# Side-chain swaps in an antibody Fv against a Microgenomates nucleotidyltransferase

The target is a nucleotidyltransferase, or possibly one domain of it, from the Microgenomates group.

Target sequence: MIKSAENKLTLKKIRDIISKEKGVLSRKFGVTKLGIFGSYVFGDYKNDSDVDILVEYNKKLSLFDFVDAEEYLSKKIGKKVDLVSKNSLKKYIKSDILGSAIYV

Starting Fv: VH: QVQLVQSGAEVKKPGASVKVSCKASGYTFTDKLIHWVRQAPGQRLEWMGDINPYAGLTGYNQKFKGRVTITRDTSASTAYMELSSLRSEDTAVYYCARSFSFSLDSWGQGTLVTVSS VL: DIVMTQSPLSLPVTPGEPASISCRSRQSLLDSYGNNYLAWYLQKPGQSPQLLIYKNSNRFSGVPDRFSGSGSGTDFTLKISRVEAEDVGVYYCFQDFGDQATFGGGTKLEIK

The two are predicted to dock like this:
């Protein structure tokens, strides 16, 4: 109960931060869509857990750099970010991740 | 090699507009942001804005919002910066520069814009 | 805007001696991976700026190894281990981490 309320507040804070950064992410990194998935969505994260972020980008926007985008998001969120491209998801887990992701 | 070549010096009257060009070569133009930076005589470097050349998406220094317009022509591998409602304090050298890892790795030669009555 | 403050404004140096230039940012440029998003430029007299250091610790291609960046968070230093005559010019720190890029005020390095 208490953990569930704290989890929803923490996810809301992360989501709000990412939402504010969408313009910069699009301009500087070519990002078209972002979603949060994994432990922060299910509420089973630890204080030092990485934030799992699903990203989509236009391949024709050759400005995208996973390392730079990941570092940028990590700084803005204040937590380590595990940035994952939709195209790199393994086939057998892809629909579960896409179905549970909280898009921003 | 990477090269950014800017249009020539300009003399303008107050209230006019100026459009400076920046032609890129030696790399795929749409792969890197183009930034615009100016330097008034004896003053510091001042960031004006940038453009994502593929998408045409721009960011501006709030100081110049409303007076500066950054555009590009992808078929010509050229970025443009237009500054309107010119004042004498807009007298400066205007540079274009290419993005690299949160930095600017290649710079144009600069374009002197002189605003005088 | 992340205000960047450099010191000193002017730095006279004897050739062969070390030099240090300070840059302070109003906000931390440090990420969770230990990287600092600060760049250093040199503008030689009559020339365009040239990139020296990016992400505080990386020398750009062709930059001599006498140039190095140190510091973290909000306090950064450009070090020149042995100043040469060709190092004369104005040094700028810079950040482009976010929507607004900013430069420091500049430090003029001079031979005395």
């Amino acid at each position: 109960m208490i953990k569930s309320a704290e989890n929803k507040l923490t996810l809301k804070k992360i989501r709000d931060i990412i939402s504010k950064e969408k313009g910069v992410l699009s301009r500087k990194f070519g990002v078209t869509k972002l979603g949060i998935f994994g432990s922060y969505v299910f509420g089973d994260y630890k204080n030092d857990s990485d934030v799992d972020i699903l990203v989509e980008y236009n391949k024709k926007l050759s400005l995208f750099d996973f390392v730079d985008a990941e570092e940028y998001l990590s700084k803005k969120i204040g937590k380590k970010v595990d940035l994952v491209s939709k195209n790199s998801l393994k086939k057998y887990i892809k629909s579960d991740i896409l179905g549970s992701a909280i898009y921003v | 090699q990477v090269q950014l070549v800017q249009s020539g010096a300009e003399v303008k009257k107050p209230g006019a507009s100026v459009k400076v060009s920046c032609k890129a070569s030696g790399y795929t133009f749409t792969d890197k942001l183009i930034h615009w930076v100016r330097q008034a005589p004896g003053q510091r470097l001042e960031w004006m804005g940038d453009i994502n050349p593929y998408a045409g998406l721009t960011g501006y220094n709030q100081k110049f919002k409303g007076r500066v317009t950054i555009t590009r022509d992808t078929s010509a591998s050229t970025a443009y910066m237009e500054l309107s409602s010119l004042r004498s304090e807009d007298t400066a050298v205007y540079y274009c520069a290419r993005s690299f890892s949160f930095s600017l790795d290649s710079w144009g030669q600069g374009t002197l814009v002189t605003v005088s009555s | 805007d992340i205000v960047m403050t450099q010191s000193p404004l002017s730095l006279p140096v004897t050739p062969g001696e070390p030099a240090s230039i300070s840059c302070r940012s109003r906000q931390s440029l440090l990420d969770s991976y230990g990287n600092n998003y600060l760049a250093w430029y040199l503008q030689k007299p009559g020339q365009s700026p040239q990139l020296l250091i990016y992400k505080n610790s990386n020398r750009f291609s062709g930059v001599p190894d006498r140039f190095s960046g140190s510091g973290s968070g909000t306090d950064f230093t450009l070090k020149i281990s042995r100043v040469e005559a060709e190092d004369v010019g104005v040094y700028y720190c810079f950040q482009d981490f976010g929507d607004q890029a900013t430069f420091g005020g500049g430090t003029k390095l001079e031979i005395k």

The site is mostly helical and highly charged. One stretch presents Arg27 and Lys28, another runs from Phe64 through Asp68, Glu71 and Tyr72 to Lys76, and loops add Lys59, Lys79 and Lys80. Antibody residues carry H: or L: for the heavy or light chain, each numbered sequentially; unprefixed residues are the target's. Every structure and effect on binding here comes from computation, not experiment.

## 1. L:F97Y

L:Phe97, in CDR-L3, rests against Tyr72, Lys75 and Lys76. For the L:F97Y mutant, predicted binding deteriorates. Tyrosine keeps Tyr72 and Lys75 but loses Lys76, and a new hydrogen bond from L:Tyr33 to Ser74 does not compensate. The added hydroxyl may fit poorly here.

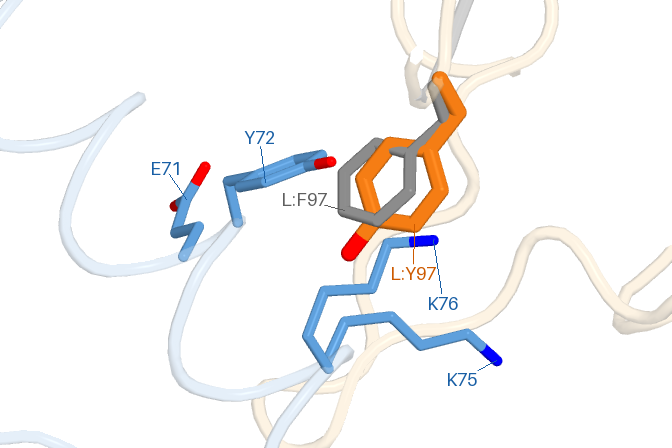
L:F97Y beside Glu71, Tyr72, Lys75 and Lys76, with the old side chain gray, the new one orange and target residues blue. The close-ups each come from a single predicted structure, whose polar contacts are dashed; only those that persist from model to model count as bonds in the text.

## 2. H:Y54N

H:Tyr54, in CDR-H2, has no consistent target contact at this stage. With H:Y54N, the binder is predicted to grip about as well as before. Asparagine only grazes Asn58 and Lys59, so little seems gained or lost, and the tyrosine stays.

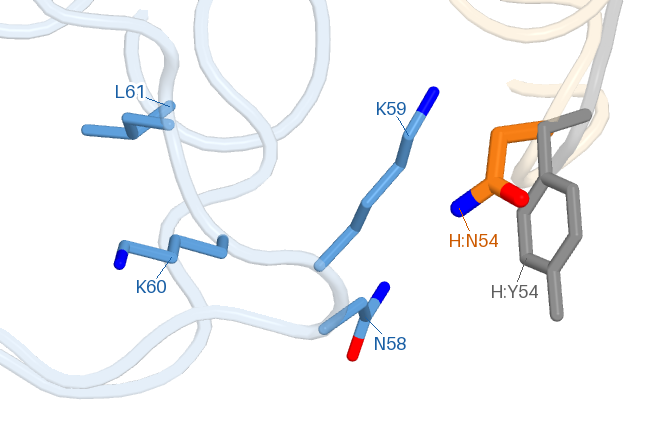
H:Y54N near Asn58, Lys59, Lys60 and Leu61.

## 3. H:L33F

H:Leu33, in CDR-H1, lies against Lys28. With H:L33F in place, predicted binding falls sharply. The mutant cannot be docked with confidence, leaving no contacts to read; the ring may simply be too bulky beside Lys28.

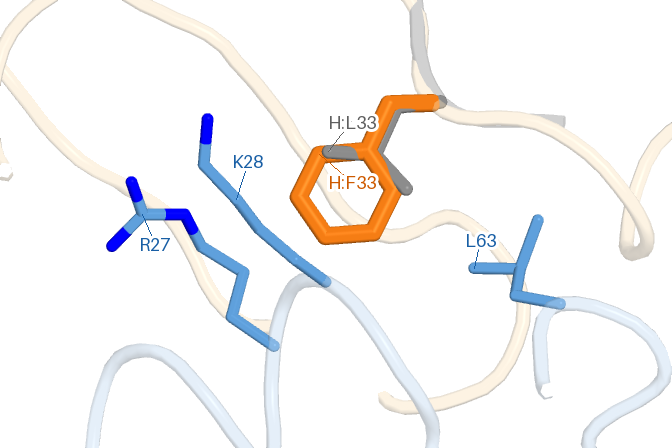
H:L33F laid onto the earlier design's pose, with Arg27, Lys28 and Leu63.

## 4. L:K55H

L:Lys55, in CDR-L2, forms salt bridges with Asp68 and Glu71. For this mutant, modelled binding deteriorates badly, and no reliable pose emerges. Histidine is shorter and mostly neutral, so it is unlikely to satisfy the two carboxylates.

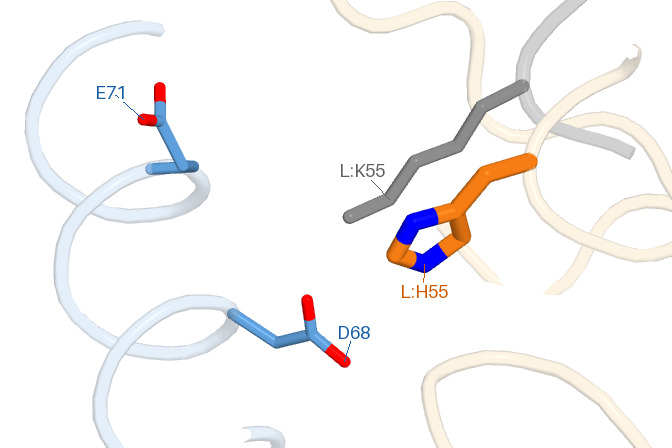
L:K55H with Asp68 and Glu71.

## 5. L:S32A + L:F97L

L:Ser32, in CDR-L1, brushes Ser74 and the Gly78–Lys80 loop, while L:Phe97 meets Tyr72, Lys75 and Lys76. With both swaps, the binder is predicted to grip better, and this becomes the best design so far. Alanine settles against Lys79 and leucine against Lys75. Compact nonpolar groups may suit the hydrocarbon stems of these lysines, though the credit cannot be divided.

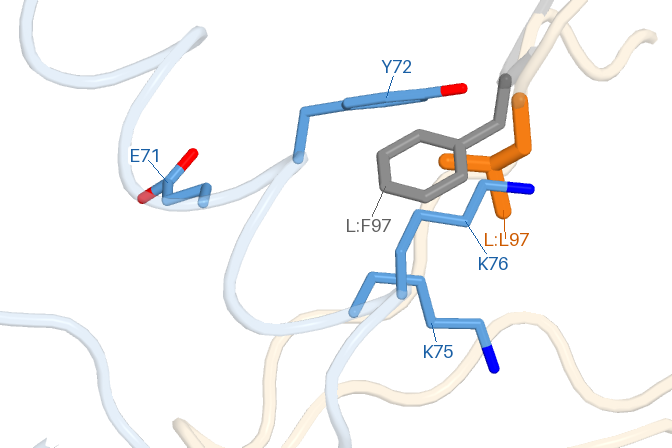
L:F97L with Glu71, Tyr72, Lys75 and Lys76.

## 6. H:D31Q + H:S101V

H:Asp31, in CDR-H1, pairs with Lys59, and H:Ser101, in CDR-H3, just reaches Asp68. With these swaps in place, predicted binding falls steeply and the pose becomes uncertain. Glutamine gives up a charge pair, and valine puts a nonpolar branch near a carboxylate; either could be responsible.

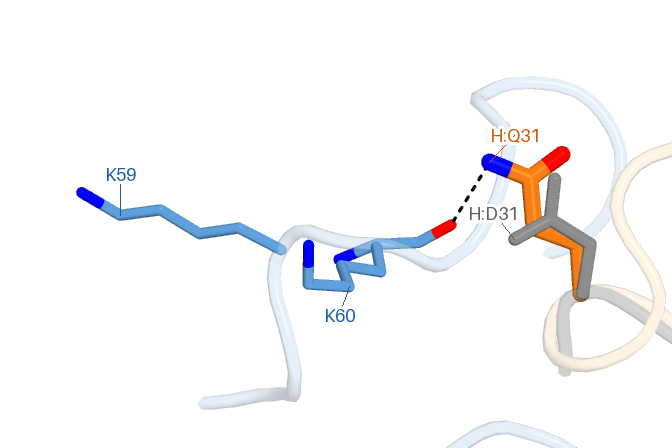
H:D31Q with Lys59 and Lys60.

## 7. H:D50Q + L:L29D

H:Asp50, in CDR-H2, makes a salt bridge with Arg27; L:Leu29, in CDR-L1, hardly meets Lys75. For the double mutant, computed binding deteriorates severely, with no dependable pose. Removing the arginine's charged partner is an obvious suspect, but the new aspartate could also disturb CDR-L1.

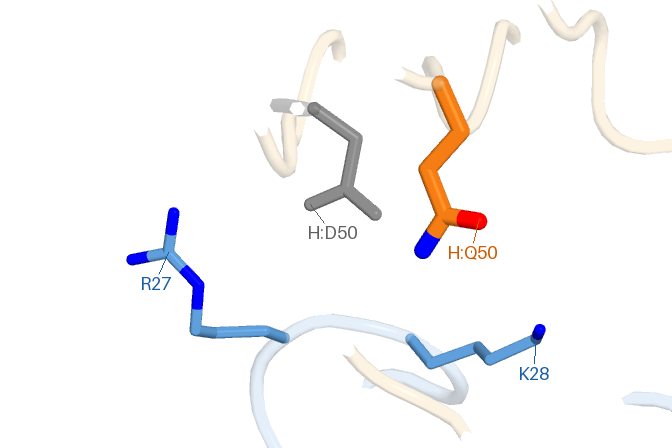
H:D50Q with Arg27 and Lys28.

## 8. H:F102N

H:Phe102, in CDR-H3, sits against Phe29, Asp68 and Tyr72. With H:F102N, the binder is expected to grip worse. Asparagine retains only a glancing contact with Asp68, and L:Asp31 now lies near the like-charged Glu71. A small amide presumably cannot replace the ring's packing against aromatic neighbours.

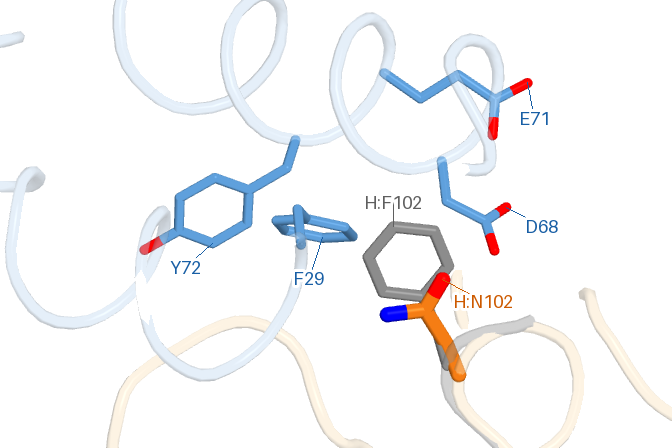
H:F102N with Phe29, Asp68, Glu71 and Tyr72.

## 9. L:Y37L

L:Tyr37, in CDR-L1, leans on Glu71. With L:Y37L in place, predicted binding rises, making this the best design so far. Leucine touches both Glu71 and Lys75, and L:Asp31 and L:Asn35 also close against Glu71, while H:Phe102 loses Phe29. The smaller side chain may let the loop sit closer to the helix, even though this brings the L:Asp31 and Glu71 charges together.

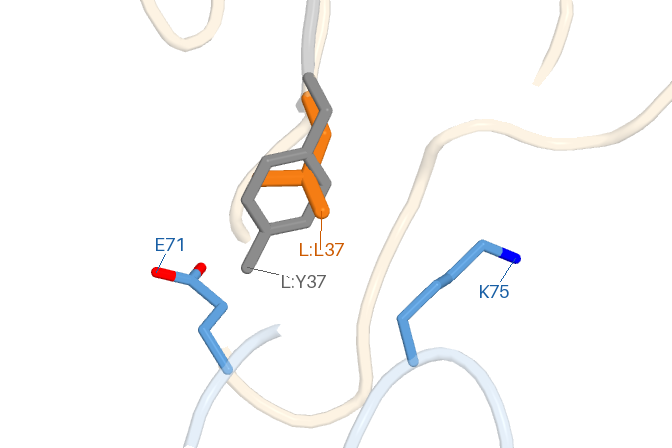
L:Y37L with Glu71 and Lys75.

## 10. L:D31N

L:Asp31, in CDR-L1, contacts Lys75 and Glu71, whose negative charge it shares. For the L:D31N mutant, predicted binding improves, and it takes over as the best design so far. Asparagine hydrogen-bonds to Ser74 and to both the side chain and backbone of Glu71, while still touching Lys75.

The shape hardly changes, but a repelling carboxylate becomes a hydrogen-bond donor. That probably outweighs the losses elsewhere, which include the H:Lys32 salt bridge to Asp65 and the L:Leu30 backbone bond to Lys75.

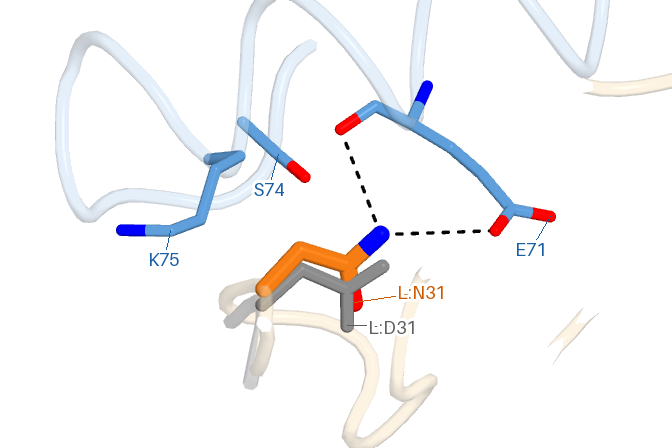
L:D31N with Glu71, Ser74 and Lys75.

## 11. L:A32N + L:N56T

L:Ala32 nestles against Lys79 and Lys80; L:Asn56, in CDR-L2, has no lasting target contact. With this pair, the binder is predicted to grip far worse. L:Asn32 bonds to the Gly78 backbone, and L:Thr56 still finds no partner. Meanwhile L:Asn31 loses its bonds to Ser74 and the Glu71 backbone, and H:Asp31 its salt bridge to Lys59. The larger residue at L:32 may shift the loop, although neither swap is tested alone.

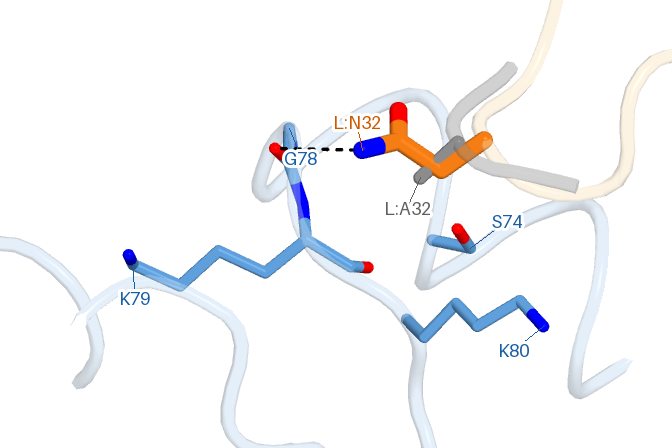
L:A32N with Ser74, Gly78, Lys79 and Lys80.

## 12. L:D99W

L:Asp99, in CDR-L3, now holds Arg27 through a backbone hydrogen bond. With L:D99W in place, predicted binding stays level, and the swap is not kept. Tryptophan preserves that bond and adds packing on Val24, while the hydrogen bond to Ser74 passes from L:Asn31 to the L:Ala32 backbone. A main-chain contact would explain why such different side chains serve equally well.

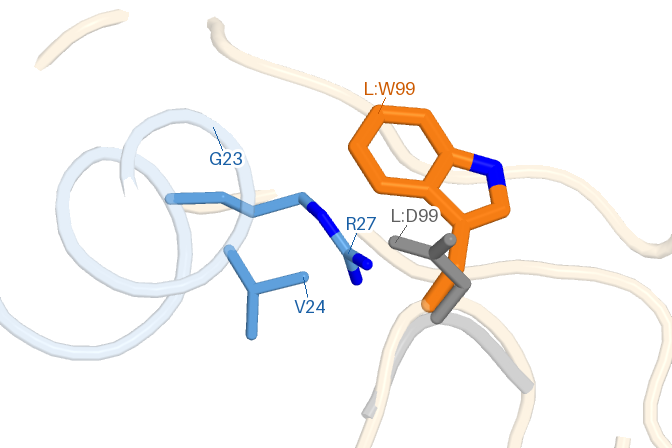
L:D99W with Gly23, Val24 and Arg27.

## 13. H:L33V + H:D50E

H:Leu33 contacts Lys28, and H:Asp50 pairs with Arg27. For this mutant, modelled binding is essentially unchanged, so the best design so far stands. Valine still touches Lys28, and the longer glutamate bridges to both Arg27 and Lys28. Keeping the charge and the aliphatic contact appears sufficient; the extra salt bridge brings the pair no net gain.

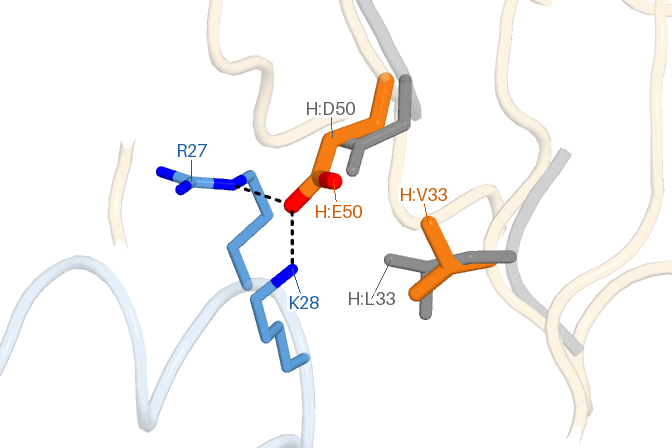
H:L33V + H:D50E with Arg27 and Lys28.

## 14. L:D96P

L:Asp96, in CDR-L3, forms a salt bridge with Lys28. With L:D96P, the binder is expected to grip much worse. Proline scarcely reaches the lysine, and two other salt bridges go: H:Asp31 to Lys59 and L:Lys55 to Asp68. Such widespread losses suggest that the missing charge, a constrained backbone, or both unsettle the whole pose.

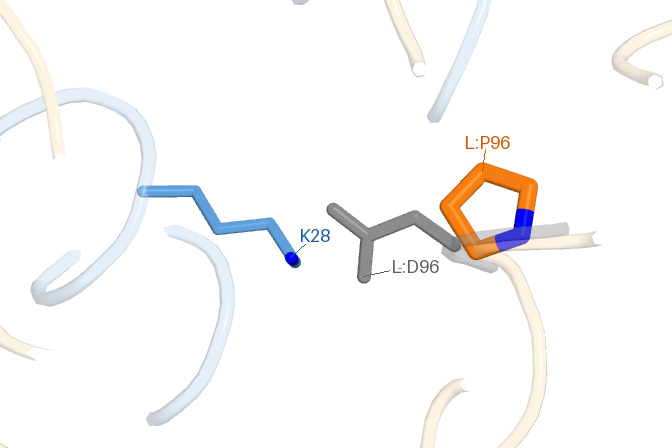
L:D96P with Lys28.

## 15. H:A55D + L:A32S

H:Ala55, in CDR-H2, skims Asn58, and L:Ala32 lies against Lys79 and Lys80. With both swaps in place, predicted binding falls sharply, and no convincing pose is found. The starting design accommodates serine at L:32, which casts suspicion on the new aspartate, but no contacts are available to settle it.

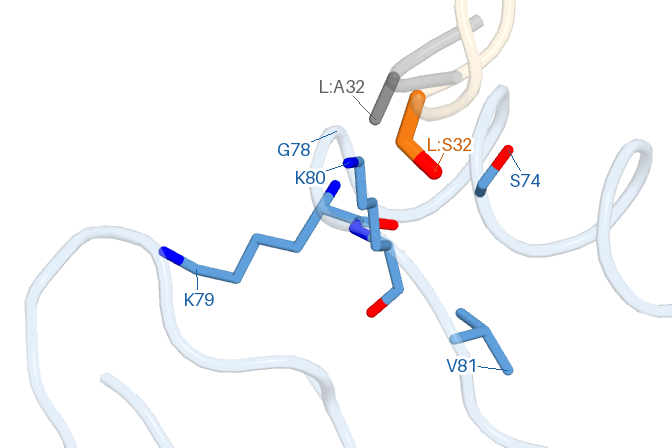
L:A32S laid onto the earlier design's pose, with Ser74, Gly78, Lys79, Lys80 and Val81.

## 16. H:D50V

H:Asp50, the salt-bridge partner of Arg27, is here changed alone. For the H:D50V mutant, predicted binding deteriorates drastically, and the complex cannot be placed reliably. Valine offers the arginine neither charge nor hydrogen bonds. Taken with the glutamine and glutamate mutants, this suggests that the position needs a carboxylate.

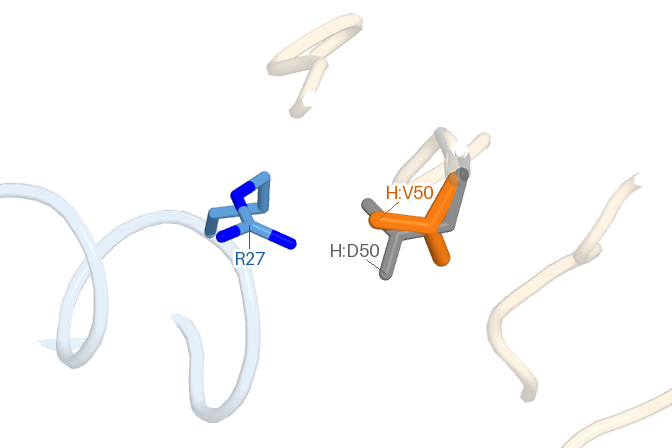
H:D50V laid onto the earlier design's pose, with Arg27.

## 17. H:L57E + L:L37Y

H:Leu57, in CDR-H2, covers Ser26 and Arg27, while L:Leu37 now only brushes Glu71 and Lys75. With these swaps, the binder is predicted to grip far worse. Glutamate hydrogen-bonds to Ser26 and the Arg27 backbone, and the restored tyrosine to Glu71. However, L:Asn31 loses its bond to the Glu71 side chain, and H:Asp31 its salt bridge to Lys59. Tyrosine may compete with L:Asn31 for Glu71, and partly burying the new glutamate may add a cost.

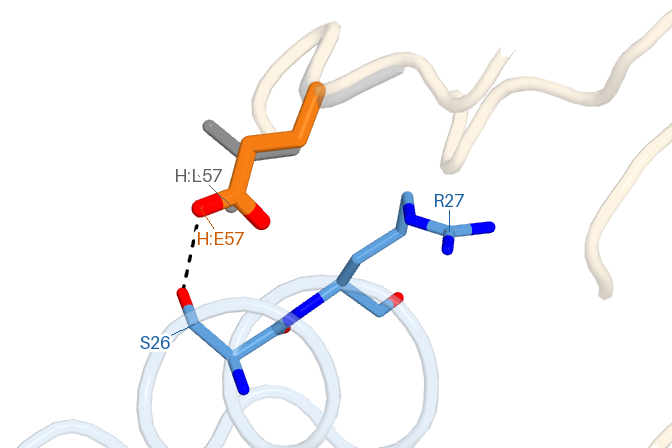
H:L57E with Ser26 and Arg27.

## 18. L:L97V

L:Leu97 rests on Tyr72 and Lys75. With L:L97V in place, predicted binding stays level, and leucine is retained. Valine keeps both contacts and adds a backbone hydrogen bond to Lys76, as L:Asp96 gains one to Lys28. Either aliphatic side chain seems adequate here.

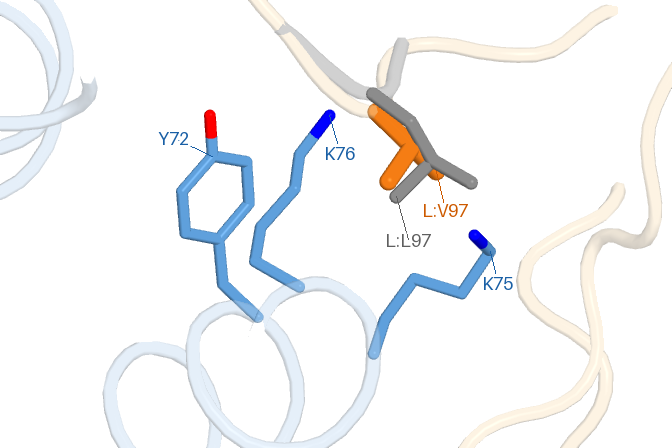
L:L97V with Tyr72, Lys75 and Lys76.

## The resulting design

The best design overall is mutant 10, carrying L:D31N + L:S32A + L:Y37L + L:F97L. It is predicted to bind far better than the starting Fv, and its interface is modelled with confidence.

Final Fv: VH: QVQLVQSGAEVKKPGASVKVSCKASGYTFTDKLIHWVRQAPGQRLEWMGDINPYAGLTGYNQKFKGRVTITRDTSASTAYMELSSLRSEDTAVYYCARSFSFSLDSWGQGTLVTVSS VL: DIVMTQSPLSLPVTPGEPASISCRSRQSLLNAYGNNLLAWYLQKPGQSPQLLIYKNSNRFSGVPDRFSGSGSGTDFTLKISRVEAEDVGVYYCFQDLGDQATFGGGTKLEIK

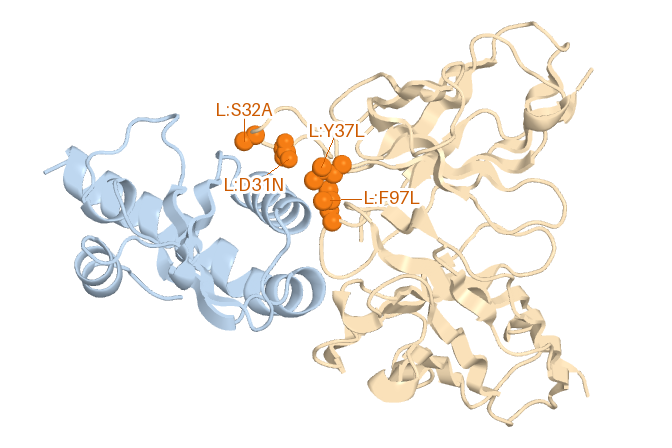
The whole final complex, with the target pale blue, the binder pale orange and side chains that differ from the start as orange spheres.

## What this target wants from a binder

The predictions favor matching the site's charges: a carboxylate at H:50 for Arg27, aspartate at L:96 for Lys28, and lysine at L:55 for Asp68 and Glu71. The H:Asp31 bridge to Lys59 also looks worth keeping, though that residue is never changed alone. At L:31, beside Glu71 and Ser74, they favor a neutral hydrogen-bond donor over an acid.

For packing, they favor phenylalanine at H:102 near Tyr72, but modest aliphatic residues elsewhere: leucine at L:37, leucine or valine at L:97 and H:33, and, less certainly, alanine at L:32 and leucine at H:57. H:54 and L:99 each tolerate a very different side chain.

The changes to avoid are neutralizing the salt-bridge partners, putting phenylalanine at H:33 or tyrosine at L:97, and adding hydrogen bonds at the expense of those L:Asn31 already makes.